# Reading a nanobody interface on a zinc ribbon protein

The surface this nanobody covers is a patchwork of loops and helices, with charged side chains scattered among hydrophobic ones. It belongs to our target, a putative zinc ribbon domain-containing protein from Bacteroidota.

Target sequence: MENKIICQSCGMPLDTEAVKGTEKNGLKSNEYCKYCYEDGTFKNPKMNLEDMENNVKNQMKKLELHEYAIQKAVNILPALKRWKSN

Starting nanobody: QVQLQESGGGLVQAGGSLRLSCAASGSIEIILTTGWYRQAPGKQRELVAAILHDDDTYYANSVKGRFTISRDNAANTVYLQMNSLKPEDTAVYYCNVVFLDRGGIAEGYWGQGTQVTVSS

Here is the predicted structure of the unmutated complex.
């Protein structure tokens, strides 16, 4: 029954208001997390998909996350709104 | 501050069962994943089972069909049911919890470990 929403840039779960980014009008985003998105713009606008894949992998390794979680997180990135073609 | 309470280890005869628990408490908003690892003497620590925020699960090939990971979200507790135990399962078992705190910051914690000994 739970609908899980995730950041459409990096895959971070958006289950709490504290992790949501902000739109230009100050309202919380339901699409992007605060680490990727602030005031209606991406904080890392020149980053490409490969850059984000490496960033996600490196941050998860610093937290000592298991390889299954890391691979899953990296594998979903191409399907996210920010990185989709078209 | 976050604390992990591991329990359920001990000595058991081959073919027996044990249930490990990993209970997390403190400033936790969301548990992102919990993994059970084990380390036998002279070996590297290996991931045995994990459960993710979306309830997806992982099992090492050596334990598939014998071990089951489950979660009680209300209690922030993850269980590892270990059936049909073999002497090869003898190890110190550790839980690792990665979570978001109330400020949205991701952190990871390791338990102190619990000994599982399976006699022949």
């Amino acid at each position: 029954m739970e609908n899980k929403i995730i950041c459409q840039s990096c895959g971070m779960p958006l289950d709490t208001e504290a992790v949501k980014g902000t739109e230009k009008n100050g309202l919380k985003s339901n699409e992007y997390c605060k680490y990727c998105y602030e005031d209606g713009t991406f904080k890392n606008p020149k980053m490409n998909l490969e850059d984000m894949e490496n960033n996600v992998k490196n941050q998860m390794k610093k937290l000592e996350l298991h390889e299954y979680a890391i691979q899953k997180a990296v594998n979903i990135l191409p399907a996210l709104k920010r990185w989709k073609s078209n | 501050q976050v604390q992990l309470q591991e329990s359920g280890g001990g000595l058991v005869q081959a073919g027996g069962s044990l249930r490990l628990s990993c209970a997390a408490s403190g400033s936790i908003e969301i548990i992102l994943t919990t993994g059970w690892y084990r380390q036998a003497p002279g070996k590297q620590r290996e991931l045995v089972a994990a459960i993710l925020h979306d309830d997806d699960t992982y099992y090492a090939n050596s334990v598939k069909g014998r071990f089951t990971i489950s979660r009680d979200n209300a209690a922030n507790t993850v269980y590892l049911q270990m059936n049909s135990l073999k002497p090869e399962d003898t190890a110190v078992y550790y839980c690792n919890v990665v979570f978001l705190d109330r400020g949205g910051i991701a952190e990871g914690y390791w338990g102190q470990g619990t000994q599982v000994t399976v006699s022949s």

Every structure and outcome here is computed from a prediction of the interface, and none is measured. Numbering runs sequentially along each chain, not by an antibody scheme. Each candidate changes the best nanobody so far, which we call the reference.

## 1. E29D/I105E

The binder's Glu29, in CDR1, rests on target Thr16, while Ile105 in CDR3 grazes target Tyr35. If we drop E29D/I105E from the panel, do we miss a better binder?

No, predicted binding declines steeply, and no dependable docking emerges. A charge beside the target's aromatic ring may be unwelcome, though shortening residue 29 could also matter.

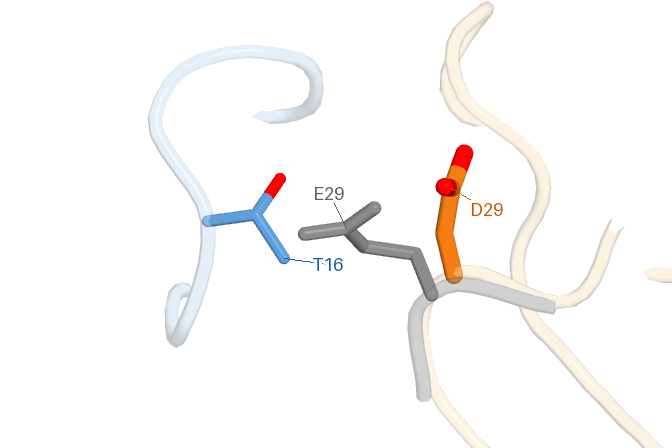
E29D overlaid on the reference pose near target Thr16, with the old side chain gray, the new one orange and the target's residues blue. Only one of the repeated predictions is pictured each time, with dashes for its possible hydrogen bonds; the description keeps to bonds found in a majority of the models.

## 2. D54F/G104Y

Asp54 in CDR2 forms a salt bridge with target Lys72, and Gly104 in CDR3 has a backbone hydrogen bond to target Tyr35. Is D54F/G104Y an upgrade or a downgrade?

A large predicted downgrade, with no convincing bound arrangement. Phenylalanine cannot pair with lysine's charge, and tyrosine may crowd a spot suited to glycine.

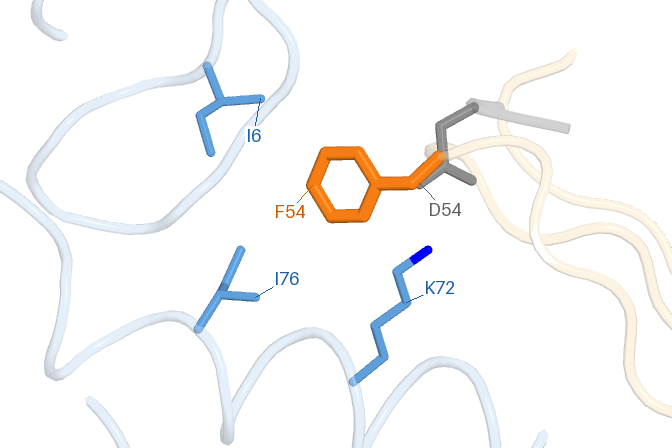
D54F overlaid on the reference pose, with target Ile6, Lys72 and Ile76.

## 3. D56I/Y58E

In CDR2, Asp56 and Tyr58 both lie against target Tyr68. The aspartate also hydrogen-bonds to it and pairs with target Lys72. Does D56I/Y58E tighten or loosen binding?

It loosens it greatly, by the look of the prediction, which cannot place the binder reliably. Giving up both polar bonds and aromatic packing probably leaves little to hold this target helix.

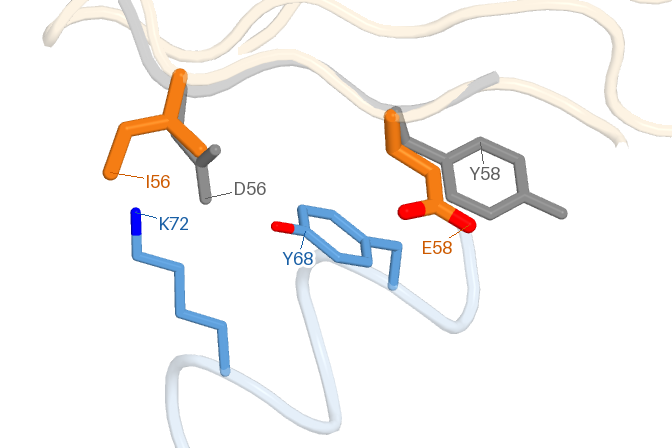
D56I/Y58E overlaid on the reference pose, with target Tyr68 and Lys72.

## 4. D54Y/V98Y

Binder Asp54 pairs with target Lys72, and Val98 in CDR3 sits against target Leu65. Does D54Y/V98Y make the binder less sticky?

Yes, it is predicted to be far less sticky, and its position becomes uncertain. The missing charge is one plausible cause, and a bulky ring in valine's small space is another.

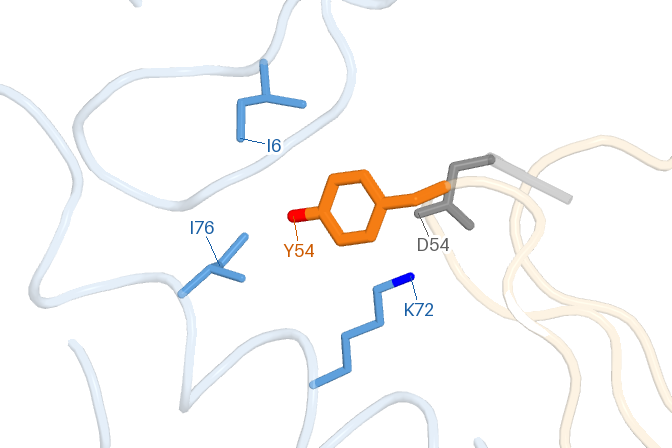
D54Y overlaid on the reference pose, with target Ile6, Lys72 and Ile76.

## 5. E29K/T33N

Within CDR1, Glu29 touches target Thr16, while Thr33 leans on target Leu65 and hydrogen-bonds to target His66. Does E29K/T33N do anything to binding at all?

Yes, it sharply weakens predicted binding, leaving no trustworthy complex to inspect. Asparagine lacks the methyl group that may suit the leucine, but the charge reversal could equally be responsible.

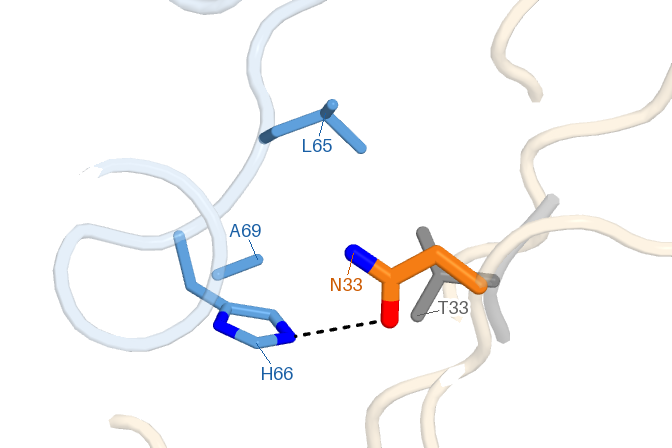
T33N with target Leu65, His66 and Ala69.

## 6. V98I/G104R

In CDR3, Val98 meets target Leu65, and Gly104 makes its backbone bond to target Tyr35. What is the net effect of V98I/G104R?

A heavy net loss in computed binding, with no clear docking. Both changes add bulk, and replacing glycine also restricts the backbone, so the loop may no longer fit.

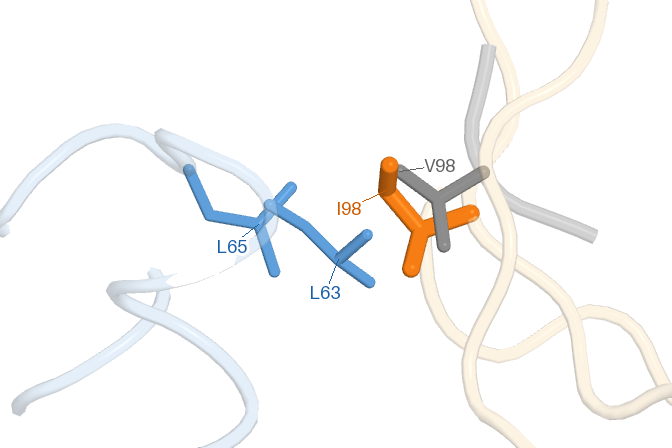
V98I with target Leu63 and Leu65.

## 7. I30E/L52I

Ile30 in CDR1 covers target Asp15 and Thr16, and Leu52 in CDR2 nestles among target Tyr68, Ala69 and Lys72. Would skipping I30E/L52I cost us a better binder?

No, predicted binding falls a long way, and the binder finds no reliable seat. Glutamate probably repels the target's aspartate, while isoleucine's earlier branch may fit the helix poorly.

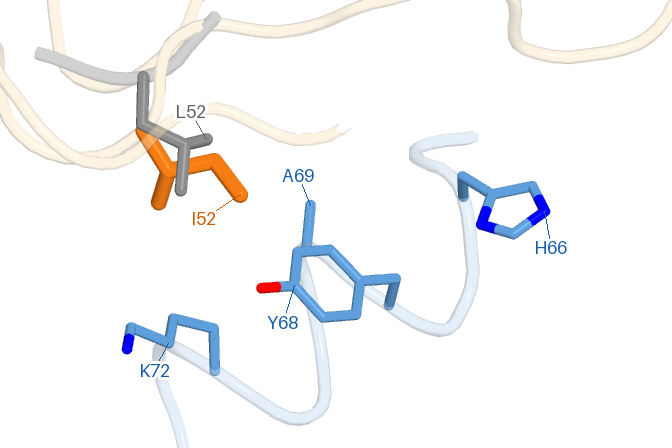
L52I with target His66, Tyr68, Ala69 and Lys72.

## 8. D54E/G103S

Binder Asp54 bridges to target Lys72, and Gly103 in CDR3 has a backbone hydrogen bond to target Lys34. Is D54E/G103S a step up or down?

A long step down in the prediction, with the complex left unresolved. Since glutamate keeps the charge, the salt bridge may depend on aspartate's shorter reach, although we cannot clear the serine.

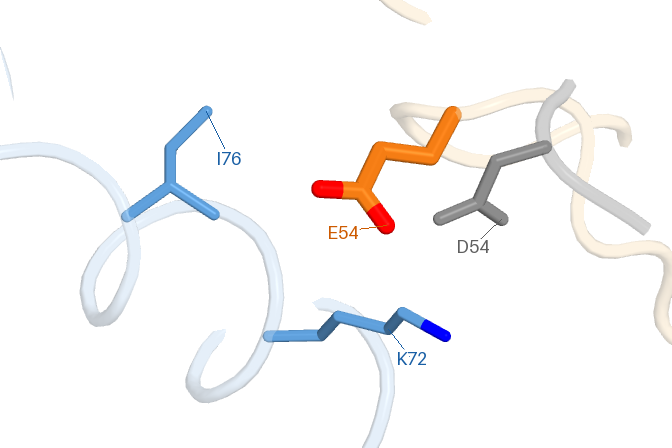
D54E with target Lys72 and Ile76.

## 9. T33D/H53Y

Binder Thr33 touches target Leu65 and bonds to target His66, while His53 in CDR2 hydrogen-bonds to target Asp15. With T33D/H53Y, is binding tightened or loosened?

Greatly tightened, the prediction suggests, and this candidate becomes the reference. Both positions keep their contacts, while Asp33 adds packing against target His66 and Tyr53 spreads over target Lys4, Pro13 and Asp15. A carboxylate plausibly suits histidine, and a broader ring suits proline, but we cannot divide the credit.

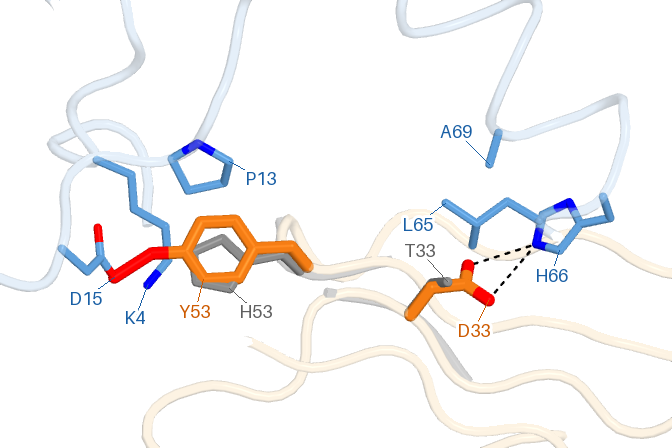
T33D/H53Y with target Lys4, Pro13, Asp15, Leu65 and His66.

## 10. Y53R/D56Y

Binder Tyr53 now covers target Lys4, Pro13 and Asp15, and binder Asp56 holds target Tyr68 and Lys72. Does the binder lose stickiness with Y53R/D56Y?

Yes, a great deal in the prediction, which offers no credible pose. Tyrosine at 56 cannot make the salt bridge, and arginine at 53 may sit badly near the target's Lys4.

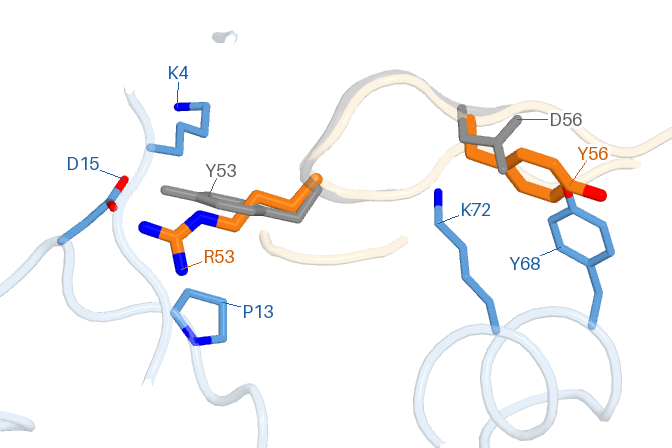
Y53R/D56Y overlaid on the reference pose, with target Lys4, Pro13, Asp15, Tyr68 and Lys72.

## 11. L52W/I105W

Binder Leu52 fits against target Tyr68, Ala69 and Lys72, while binder Ile105 only brushes target Lys34 and Tyr35. Does L52W/I105W make any difference?

Yes, it weakens predicted binding. Trp52 additionally reaches target His66, Trp105 settles onto target Lys34 and Tyr35, and other contacts appear elsewhere. However, binder Asp33 lets go of target His66, and binder Asp56 loses its hydrogen bond to target Tyr68. The extra packing apparently fails to repay those polar bonds.

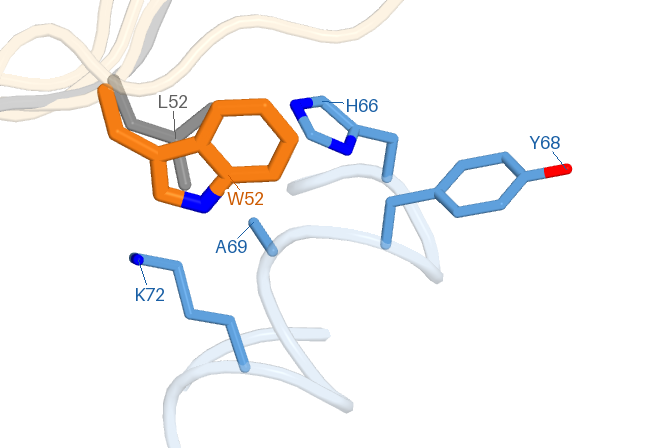
L52W with target His66, Tyr68, Ala69 and Lys72.

## 12. I30F/L100I

In the reference, binder Ile30 touches target Asp15, and Leu100 in CDR3 lies on target Met12. What does I30F/L100I do on balance?

It brings a net gain in predicted binding, so we carry both changes into a new reference. Phe30 reaches target Pro13 as well as Asp15, and Ile100 stays on the methionine, though binder Tyr53 loses its hold on that aspartate. Another ring against proline may explain the gain, but neither change is tested alone.

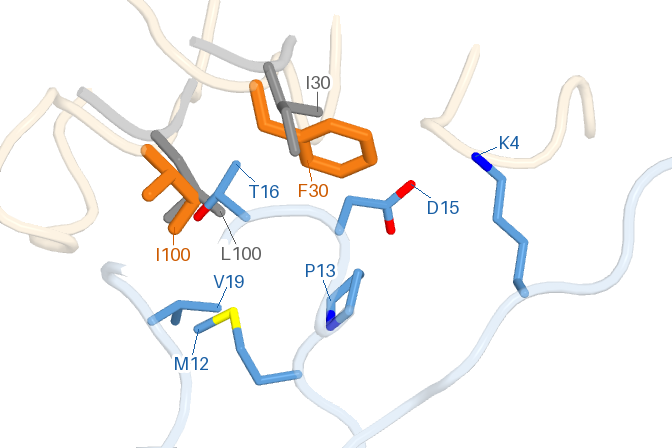
I30F/L100I with target Met12, Pro13, Asp15 and their neighbours.

## 13. L32W/Y53K

Leu32 in CDR1 contacts target Pro13, and binder Tyr53 lies across target Lys4 and Pro13. Suppose we leave out L32W/Y53K: do we overlook a better binder?

No, modelled binding declines. Lys53 gains a salt bridge to target Asp15 and Trp32 reaches target Met12, but binder Ile100 leaves that methionine and binder Leu52 leaves target Lys72. A new charge pair seemingly cannot make up for the disturbed packing.

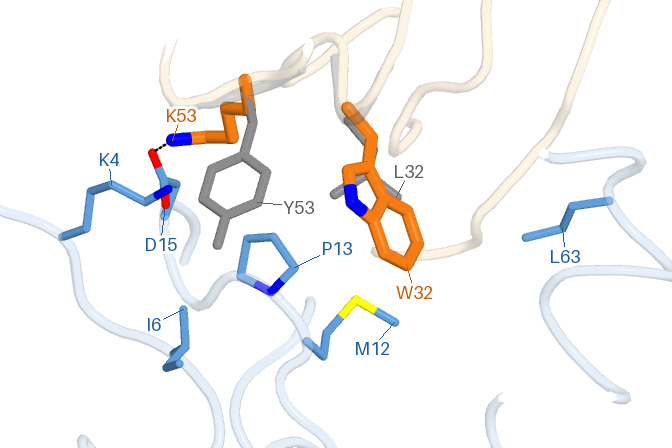
L32W/Y53K with target Lys4, Met12, Pro13, Asp15 and their neighbours.

## 14. L52R/I100W

Binder Leu52 sits among target Tyr68, Ala69 and Lys72, and binder Ile100 meets target Met12. Should we call L52R/I100W an upgrade or a downgrade?

A severe predicted downgrade, without a believable complex. Arginine would bring positive charge up to the lysine, and tryptophan may be too large beside the methionine.

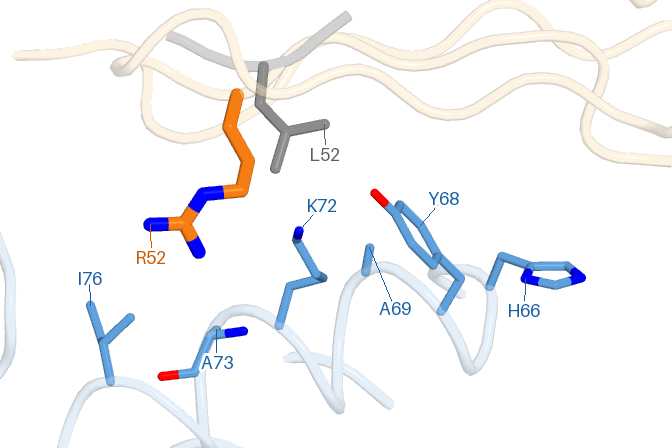
L52R with target Tyr68, Ala69, Lys72 and their neighbours.

## 15. F30L/G103R

Binder Phe30 covers target Pro13 and Asp15, and binder Gly103 has its backbone bond to target Lys34. Is the grip tighter or looser with F30L/G103R?

Seemingly neither, as predicted, so the reference stays. Leu30 loses the proline, while Arg103 keeps the backbone bond. Hydrogen bonds from binder Glu29 to target Thr16 and from binder Tyr53 to target Asp15 appear and may compensate.

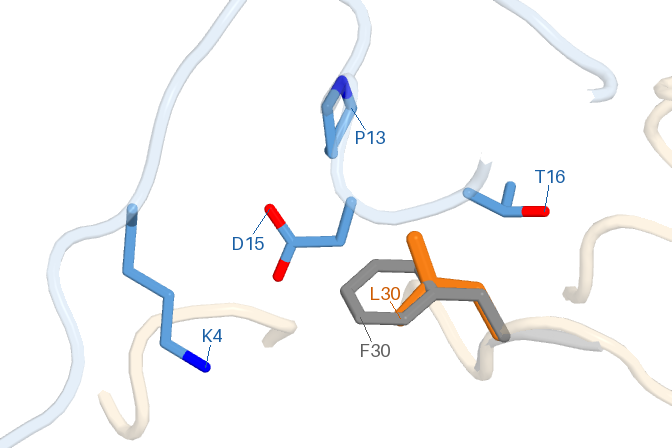
F30L with target Lys4, Pro13, Asp15 and Thr16.

## 16. Y53E/D56Y

Binder Tyr53 rests on target Lys4 and Pro13, and binder Asp56 bonds to target Tyr68 and Lys72. Is the binder less sticky with Y53E/D56Y?

Yes, much less in the prediction, and its placement is unclear. Whichever charge occupies 53, pairing it with D56Y fares badly, which suggests that the lost ring, the lost aspartate or both matter.

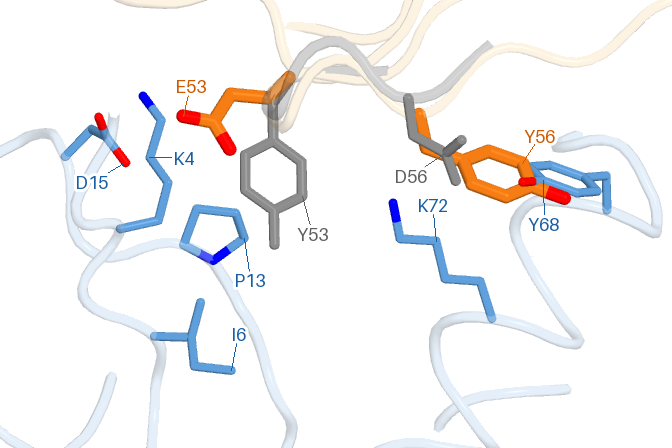
Y53E/D56Y overlaid on the reference pose, with target Lys4, Pro13, Asp15, Tyr68 and Lys72.

## 17. Y53W/G103R

Again we start from binder Tyr53 on target Lys4 and Pro13, with binder Gly103 bonded to target Lys34. Does Y53W/G103R affect binding at all?

Not really: it is predicted to be neutral, and the reference stands. Trp53 keeps the packing, reaches target Ile6 and adds a backbone hydrogen bond to target Lys4, while Arg103 preserves its own. Either ring seems acceptable at 53, though the contacts do not explain why the additions bring no gain.

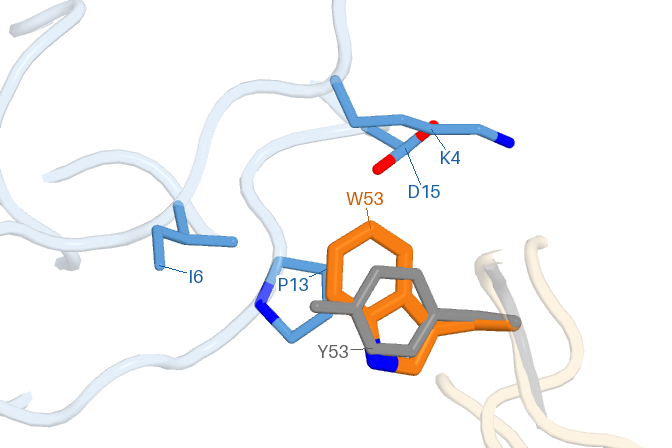
Y53W with target Lys4, Ile6, Pro13 and Asp15.

## 18. N96K/G103M

In CDR3, Asn96 hardly reaches target Glu64, and Gly103 bonds to target Lys34. Where does N96K/G103M leave binding overall?

With no net predicted effect, so neither change is kept. Lys96 lies against the glutamate and hydrogen-bonds to the backbone of target Leu63, without evident benefit. Met103 retains the backbone bond, which presumably needs no particular side chain.

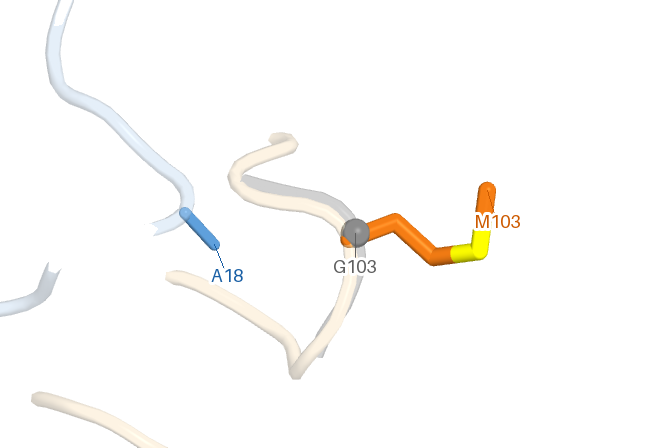
G103M with target Ala18.

## 19. D54T/G103N

Binder Asp54 pairs with target Lys72, and binder Gly103 bonds to target Lys34. Would discarding D54T/G103N mean missing a better binder?

No, predicted binding drops sharply. Asn103 keeps the backbone bond, but Thr54 makes no lasting target contact, and binder Asp56 loses touch with target Tyr68. Since position 103 accepts larger residues in other candidates, the missing salt bridge is the likelier cause.

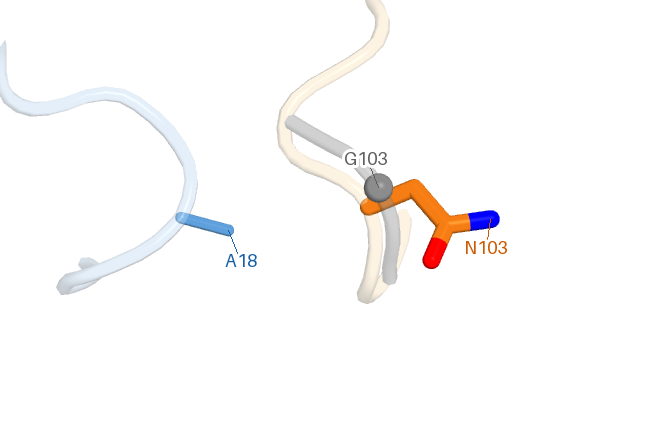
G103N with target Ala18.

## What does this target want from a binder?

The best design is candidate 12, which carries I30F/T33D/H53Y/L100I. It is predicted to bind far better than the starting nanobody, through a confidently modelled interface.

Final sequence: QVQLQESGGGLVQAGGSLRLSCAASGSIEFILDTGWYRQAPGKQRELVAAILYDDDTYYANSVKGRFTISRDNAANTVYLQMNSLKPEDTAVYYCNVVFIDRGGIAEGYWGQGTQVTVSS

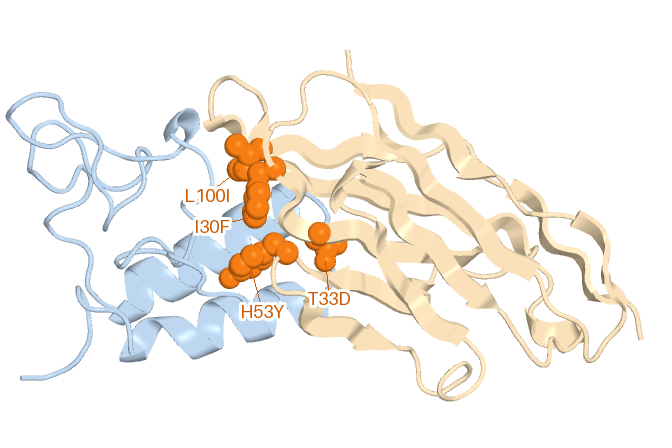
The whole final complex, with the target pale blue, the binder pale orange and the side chains that differ from the start as orange spheres.

Facing target Tyr68 and Lys72, the predictions favor aspartates at binder positions 54 and 56, supported by Leu52 and Tyr58. Every candidate replacing either aspartate fares far worse, even with glutamate at 54. Beside target Leu65 and His66, they favor binder Asp33 and a compact Val98.

Around target Pro13, they favor an aromatic ring at binder position 53 and a hydrophobic residue at 30, with a medium-sized aliphatic side chain at 100 against target Met12. CDR3 holds target Lys34 and Tyr35 through backbone bonds, where binder position 103 accepts arginine or methionine and Gly104 looks best left alone.

The predictions discourage charge at binder positions 30, 52 and 53, and large rings at 32, 52, 98 and 100. Because all changes come in pairs, these preferences remain inferences. Together they favor adding packing only where the polar bonds to target His66, Tyr68 and Lys72 survive.